Shaping a nanobody against a helical site on a bacterial signalling protein

The target is a hybrid signal transduction histidine kinase and diguanylate cyclase/phosphodiesterase from Alcanivoracaceae, and the sequence used here may be just one of its domains.

Target sequence: MSRQEAVDLAVIQELKEVMGADFPRLVVSFVKDGEQRLRAIQGGLVAADVEVVRQQAHSFKGSSGNLGAVRVSALCLEMESAARDGDLAVAASLFDPLREAFESARMRLESL

The binder is a nanobody (VHH) of 112 residues, starting as: EVQLVESGGGLVQAGGSLRLSCVASGIISSKNPMAWYRQPPGNERDWVATIIRFSTFYADSVKGRFTVSRDNAKNTLYLQMNSLEPEDTATYYCWDPERKIWGQGTLVTVSS

The predicted pose of the binder on its target:
Amino acid sequence: MSRQEAVDLAVIQELKEVMGADFPRLVVSFVKDGEQRLRAIQGGLVAADVEVVRQQAHSFKGSSGNLGAVRVSALCLEMESAARDGDLAVAASLFDPLREAFESARMRLESL
Amino acid sequence: EVQLVESGGGLVQAGGSLRLSCVASGIISSKNPMAWYRQPPGNERDWVATIIRFSTFYADSVKGRFTVSRDNAKNTLYLQMNSLEPEDTATYYCWDPERKIWGQGTLVTVSS
């Protein structure tokens, strides 16, 4: 079982140095974006809409990677690949791990 | 010594597009963070977008409409602005957070 760090602290420190007082805005935006994308992914899984799942996972991979939320990004890559292959069962199996990884990243980012 | 010069501003109708350029007159590495800020009439400068290497970050008010990019061969930072709204009226500045250097600004006026 993996105990991967919820965020890459080196990425976060660089963002804090570059963004200064605007860094908290990135955290607020990421949390809002992540909640919306998780809802959209869940909706796509329920509707058996592989393209929605793929598009949302792809976008969430990018935004999470940019913020150093590395486990979220890795799970989004796996989900995007499963959806691209039409494998909704595998994509669905990744949803709970993805939601848990997002919550871990959120708690870590909000404590910084 | 590095100087930043913005260009591409002007008068445009709502729904229109503009591309701003910021040319650096010095040695700029592709790893240098760069940013766009804007100052609406009578207000303080407000963050718009940041690029760090190949990662991009946007204020919520411009996400989906604005794209920051750069051409390292030309030492030029770009801001592509689409679906412009009157609320986007401002003087736009490029910013080098490491050197703490502002450009002179370029005025964008969006008419209804």

The site lies on helices of the target. It combines hydrophobic residues (L15, V18, M19, L26, F30, L67) with charged ones (D22, R25, K32, D33) and polar ones such as S29, S63 and N66. Numbering runs sequentially along each chain and does not follow an antibody scheme.

In the starting design, the binder's framework residue W47 lies against target M19, D22 and L26, while binder Y37 hydrogen-bonds to target D22 and binder D46 forms a salt bridge with target R25. CDR1 and CDR2 add further contacts. Each design is made from the template, meaning the best design so far, and is compared with it. All structures and effects on binding are a prediction model's presumably sensible estimates, and none has been measured.

1. Problem: Binder T50, in CDR2, rests against target M19. What does T50I do? Solution: The design ranks lower, and the template stays. The isoleucine only grazes target V18, M19 and L26. The nanobody shifts, so that its I52 leaves target V18 and its K63 loses a hydrogen bond to target S29. The extra bulk probably disturbs the fit of the surrounding surface.

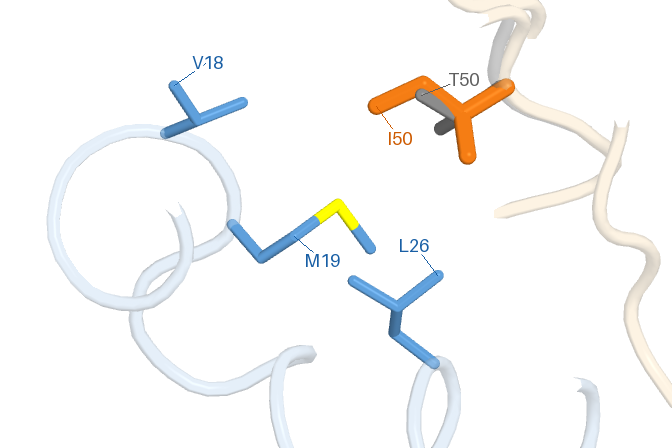
T50I near target V18, M19 and L26, with the old binder laid onto the new pose, the old side chain gray, the new one orange and the target residues blue. Here and below, any dashes link polar atoms that lie close in one sampled model; a bond that most other predictions lack is treated as absent in the text.

2. Problem: In CDR2, binder T56 brushes target N66, and binder A59 brushes target R25. How does T56S/A59D fare? Solution: It ranks far worse and is dropped. Neither new residue keeps a stable contact. In a shifted pose, binder P33, Y37 and W47 gain packing, but W47 loses target M19, binder I52 loses target V18, and binder R53 loses its salt bridge to target E14. The two mutations cannot be judged separately, though placing aspartate near an arginine evidently does not guarantee a salt bridge.

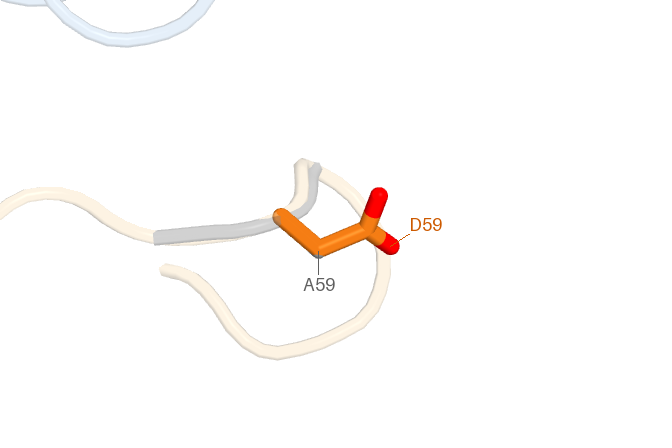
A59D, with the old binder laid onto the new pose and no target residue near enough to draw.

3. Problem: Methionine is longer and more flexible than threonine. What follows from T50M, where binder T50 meets target M19? Solution: Predicted affinity is lower, so threonine stays. M50 lies against target M19 and L26, and the pose moves. Gains include a backbone hydrogen bond from binder I52 to target N66, but binder P33 and I52 leave target V18, and the salt bridge to target E14 breaks. Both larger, nonpolar replacements displace the nanobody, which suggests that threonine's size or hydroxyl suits this spot.

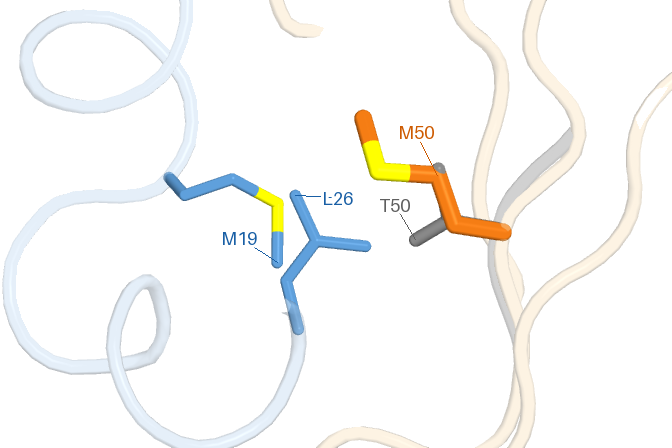
T50M with target M19 and L26, the old binder overlaid on the new pose.

4. Problem: Binder P33, in CDR1, sits against target V18. How does P33L compare? Solution: It ranks higher and becomes the template. The leucine makes only glancing contact with target L15 and V18, but the nanobody settles differently. Binder K31 gains a salt bridge to target E14, and binder Y37 and W47 press against target D22 and R25, respectively. Binder T50, I52 and R53 give up their contacts with target M19, V18 and E14. The benefit may come from the new seating more than from leucine's own contacts.

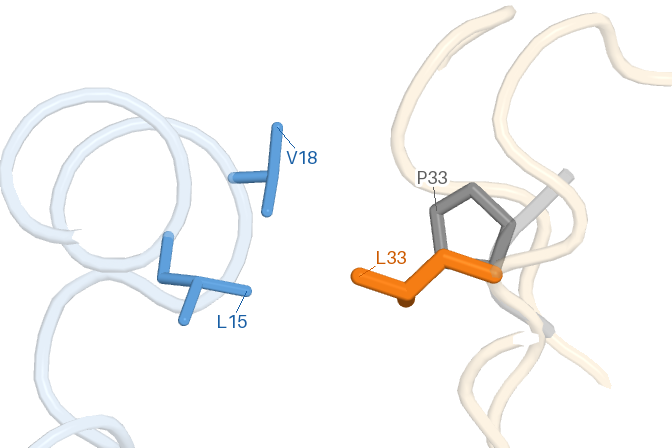
P33L with target L15 and V18, the old binder overlaid on the new pose.

5. Problem: Binder F57, in CDR2, now nestles among target L26, S29, F30, S63 and L67. What happens when F57Y adds a hydroxyl? Solution: The mutation is predicted to improve binding and is carried forward. The ring keeps all that packing except with target S29, and the tyrosine hydrogen-bonds to target N66 and the backbone of target S63. Binder K63 also gains a salt bridge to target D33. Tyrosine likely suits a hydrophobic patch with polar partners at its edge.

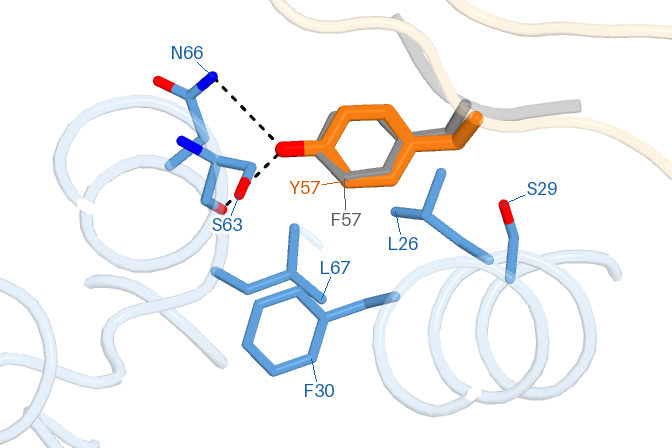
F57Y among target L26, S29, F30, S63, N66 and L67.

6. Problem: Binder I52, in CDR2, leans on target N66 and hydrogen-bonds to it through the backbone. Does I52V, one carbon smaller, make a difference? Solution: The design ranks far lower, and isoleucine stays. Valine keeps both contacts, but binder Y57 loses its hydrogen bond to target N66. Isoleucine may help hold that asparagine where the tyrosine can reach it.

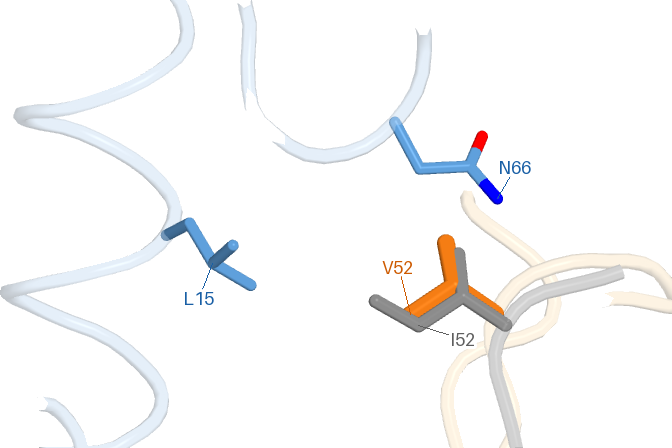
I52V beside target L15 and N66.

7. Problem: Binder A59 is just within reach of target R25. What is the effect of A59H? Solution: It is predicted to impair binding and is not kept. Histidine touches the same arginine just as lightly, so the contacts do not explain the drop. A small side chain may simply fit best here.

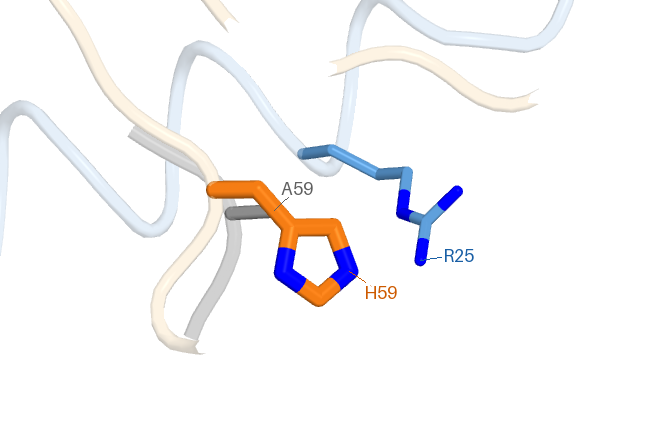
A59H beside target R25.

8. Problem: Binder E98, in CDR3, skims target V18. What comes of exchanging its charge for a hydrophobic side chain in E98L? Solution: The ranking is about the same, and the template stands. Leucine does settle against target V18, but binder R53 loses a hydrogen bond to target N66, and binder K63 loses its salt bridge to target D33. The gain and losses may cancel, or each may matter little.

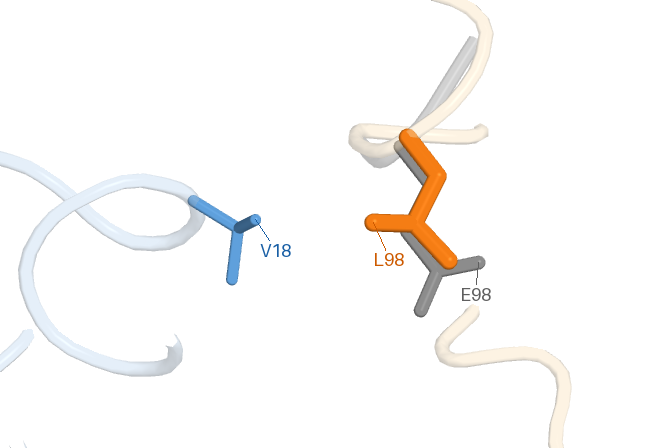
E98L beside target V18.

9. Problem: Binder Y57 contacts target L26, F30, S63 and L67, with hydrogen bonds to target N66 and the S63 backbone. How does Y57R rank? Solution: It ranks far worse, so tyrosine stays. The nanobody can no longer be placed reliably, leaving no new contacts to interpret. Presumably a flexible, charged side chain is a poor substitute for an aromatic ring among hydrophobic neighbours.

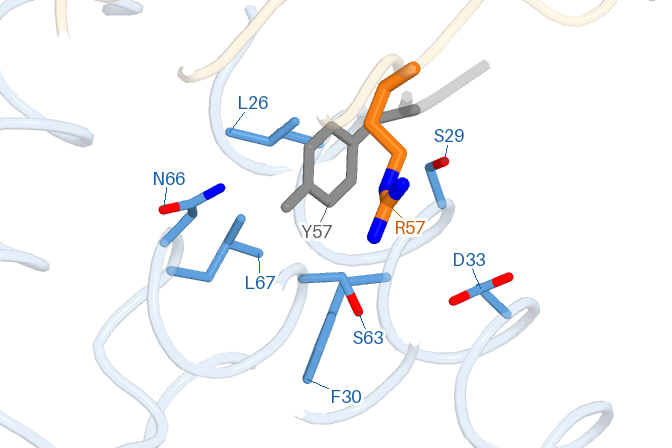
Y57R with target L26, S29, F30, D33, S63, N66 and L67.

10. Problem: I52L keeps the size of the binder side chain that lies against target N66 but moves its branch point. What is the result? Solution: Predicted affinity is far lower, and the mutation is discarded. The prediction yields no trustworthy arrangement of the complex. Together with valine, this suggests that the position needs both isoleucine's length and its branching close to the backbone.

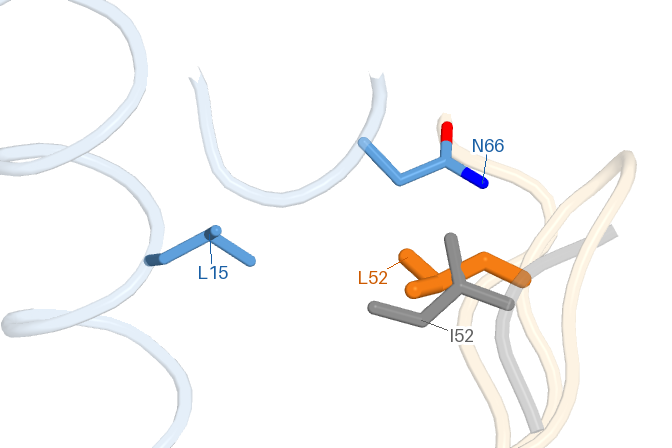
I52L with target L15 and N66.

11. Problem: Binder R53, in CDR2, hydrogen-bonds to target N66. What does the shorter, neutral side chain of R53N do? Solution: Predicted affinity is essentially unchanged, and the template keeps arginine. The new asparagine makes only faint contact with target N66, so the original hydrogen bond probably contributes little.

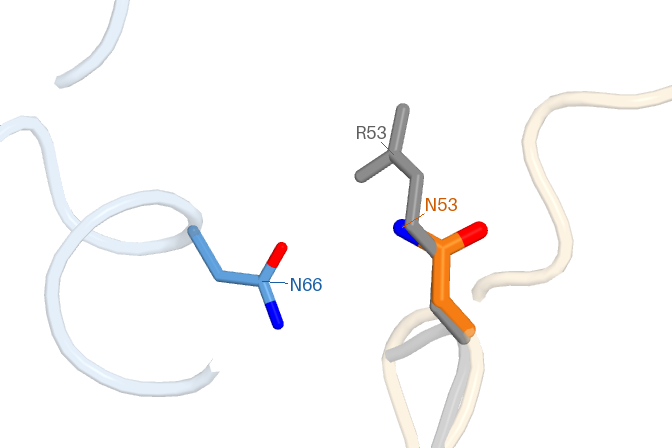
R53N beside target N66.

12. Problem: Binder R53 bonds to target N66, while the backbone of binder Y58, also in CDR2, hydrogen-bonds to target S29. How does R53A/Y58L fare? Solution: It ranks about level with the template and is not adopted. Alanine has no lasting contact with the target, while leucine preserves the backbone bond. Unless the two effects offset each other, neither original side chain seems essential.

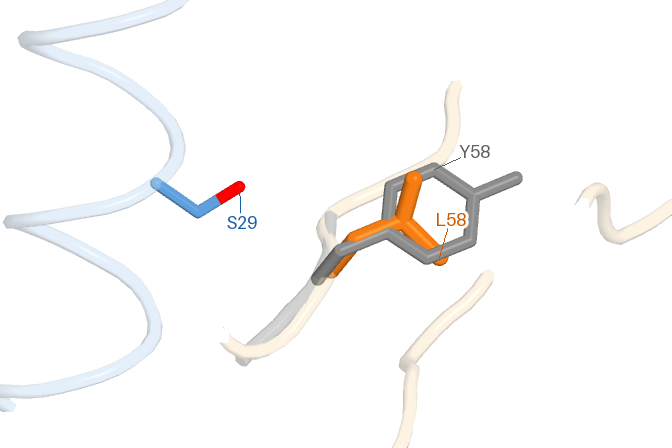
Y58L beside target S29.

13. Problem: Y58R puts a positive charge on the binder residue whose backbone bonds to target S29. Does the ranking move? Solution: It stays about the same, as does the backbone hydrogen bond, and the template is retained. Tyrosine, leucine and arginine all supply the same main-chain atoms, which probably explains the tolerance.

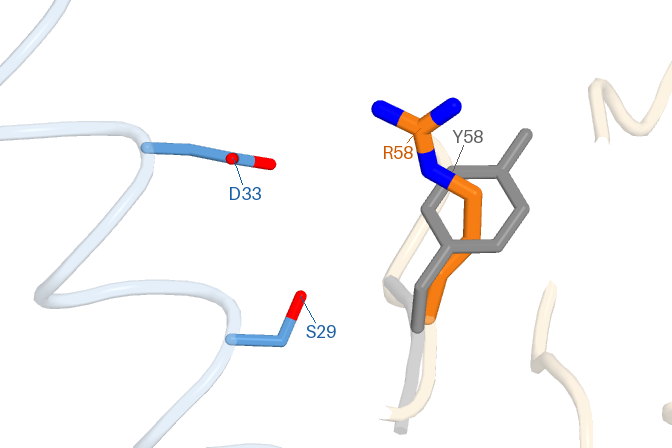
Y58R with target S29 and D33.

14. Problem: Binder E98 makes only marginal contact with target V18. What if E98S shortens it? Solution: Predicted binding is much the same, and glutamate stays. Serine has no consistent partner on the target. Binder Y37 loses its packing against target D22, and the salt bridge from binder K63 to target D33 disappears again. Neither position 98 nor that bridge appears to carry much weight.

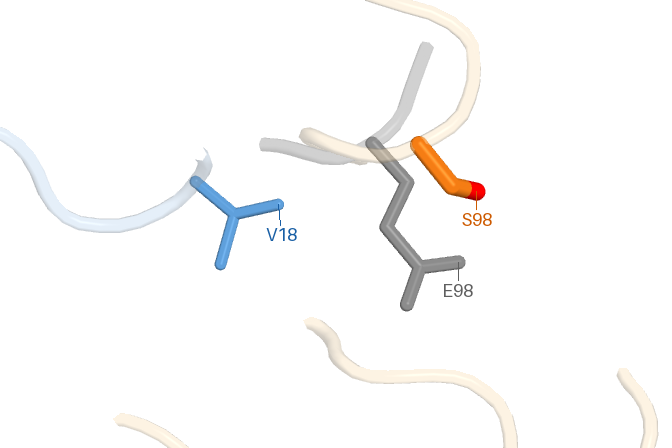
E98S near target V18.

15. Problem: Binder K31, in CDR1, has no stable target contact in the current template, and binder P97, in CDR3, rests on target V18. What does K31S/P97G do? Solution: The design ranks better and becomes the template. Serine also stays clear of the target, and glycine only brushes V18, so no new contact explains the gain. Glycine may let CDR3 relax, or removing the lysine may help, but neither mutation is tested alone.

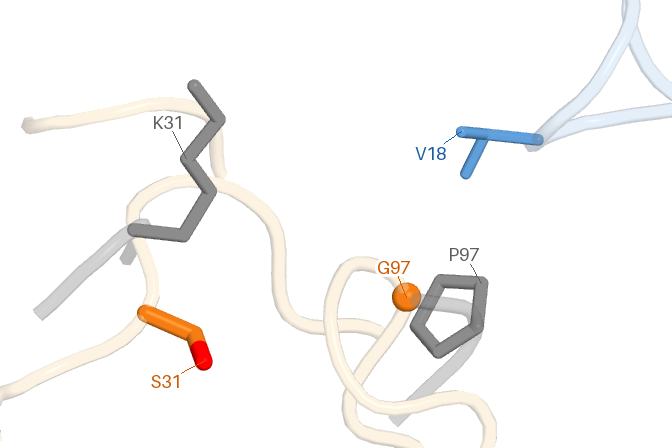
P97G and K31S, with target V18.

16. Problem: Binder I52 lies against target N66 and bonds to it through the backbone, while binder W95, in CDR3, covers target V18. How does I52N/W95I compare? Solution: It ranks far lower and is set aside. No dependable binding pose emerges. The result fits the earlier sensitivity of position 52, but losing the broad tryptophan ring could also be responsible.

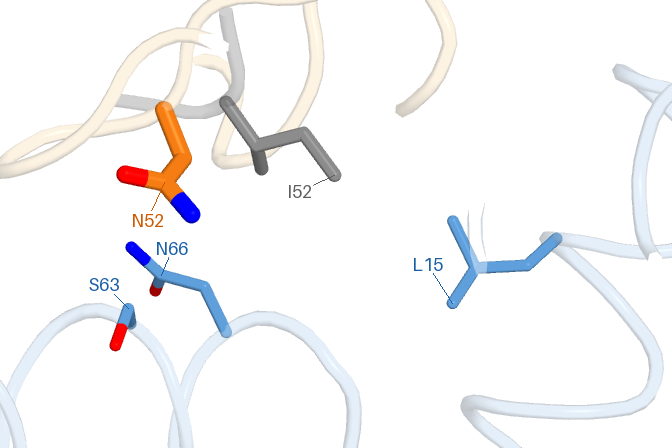
I52N with target L15, S63 and N66.

17. Problem: Binder G97 only grazes target V18. What happens when G97E gives it a side chain? Solution: Predicted affinity is lower, so glycine stays. Glutamate lies against target V18, as proline once did, but likely pays for bringing a charge to a hydrophobic surface. Both residues also restrict the backbone more than glycine does, so loop freedom may count for more than this contact.

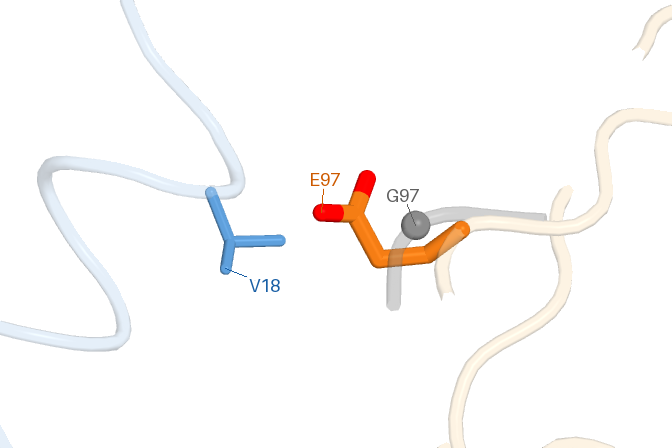
G97E beside target V18.

The best design overall is K31S/P33L/F57Y/P97G, reached in design 15. It ranks far higher than the starting nanobody, and its interface is predicted with confidence.

Final sequence: EVQLVESGGGLVQAGGSLRLSCVASGIISSSNLMAWYRQPPGNERDWVATIIRFSTYYADSVKGRFTVSRDNAKNTLYLQMNSLEPEDTATYYCWDGERKIWGQGTLVTVSS

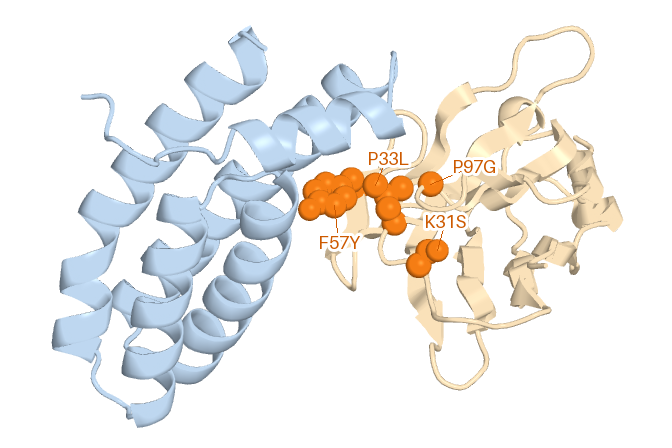
The whole final complex, with the target pale blue, the binder pale orange and the side chains that differ from the start shown as orange spheres.

For this target, the predictions favor an interface shared between CDR2 and the framework. Binder position 57 does best with tyrosine, whose ring meets target L26, F30 and L67 while it hydrogen-bonds to target N66 and the S63 backbone. Binder position 52 favors isoleucine against target N66, even over its closest relatives. In the framework, W47 spans target M19, D22, R25 and L26, and binder Y37, D46 and D60 pair with target D22, R25 and K32, respectively. These framework residues are never mutated, so their importance is inferred from contacts alone.

Around target V18, the favored binder has leucine at 33, keeps tryptophan at 95, and prefers glycine to glutamate at 97. Binder positions 53, 58 and 98 tolerate varied side chains with little predicted change. The predictions argue against larger hydrophobic residues at 50, at least in the starting pose, and against histidine at 59, arginine at 57 and any of the tested replacements for isoleucine at 52.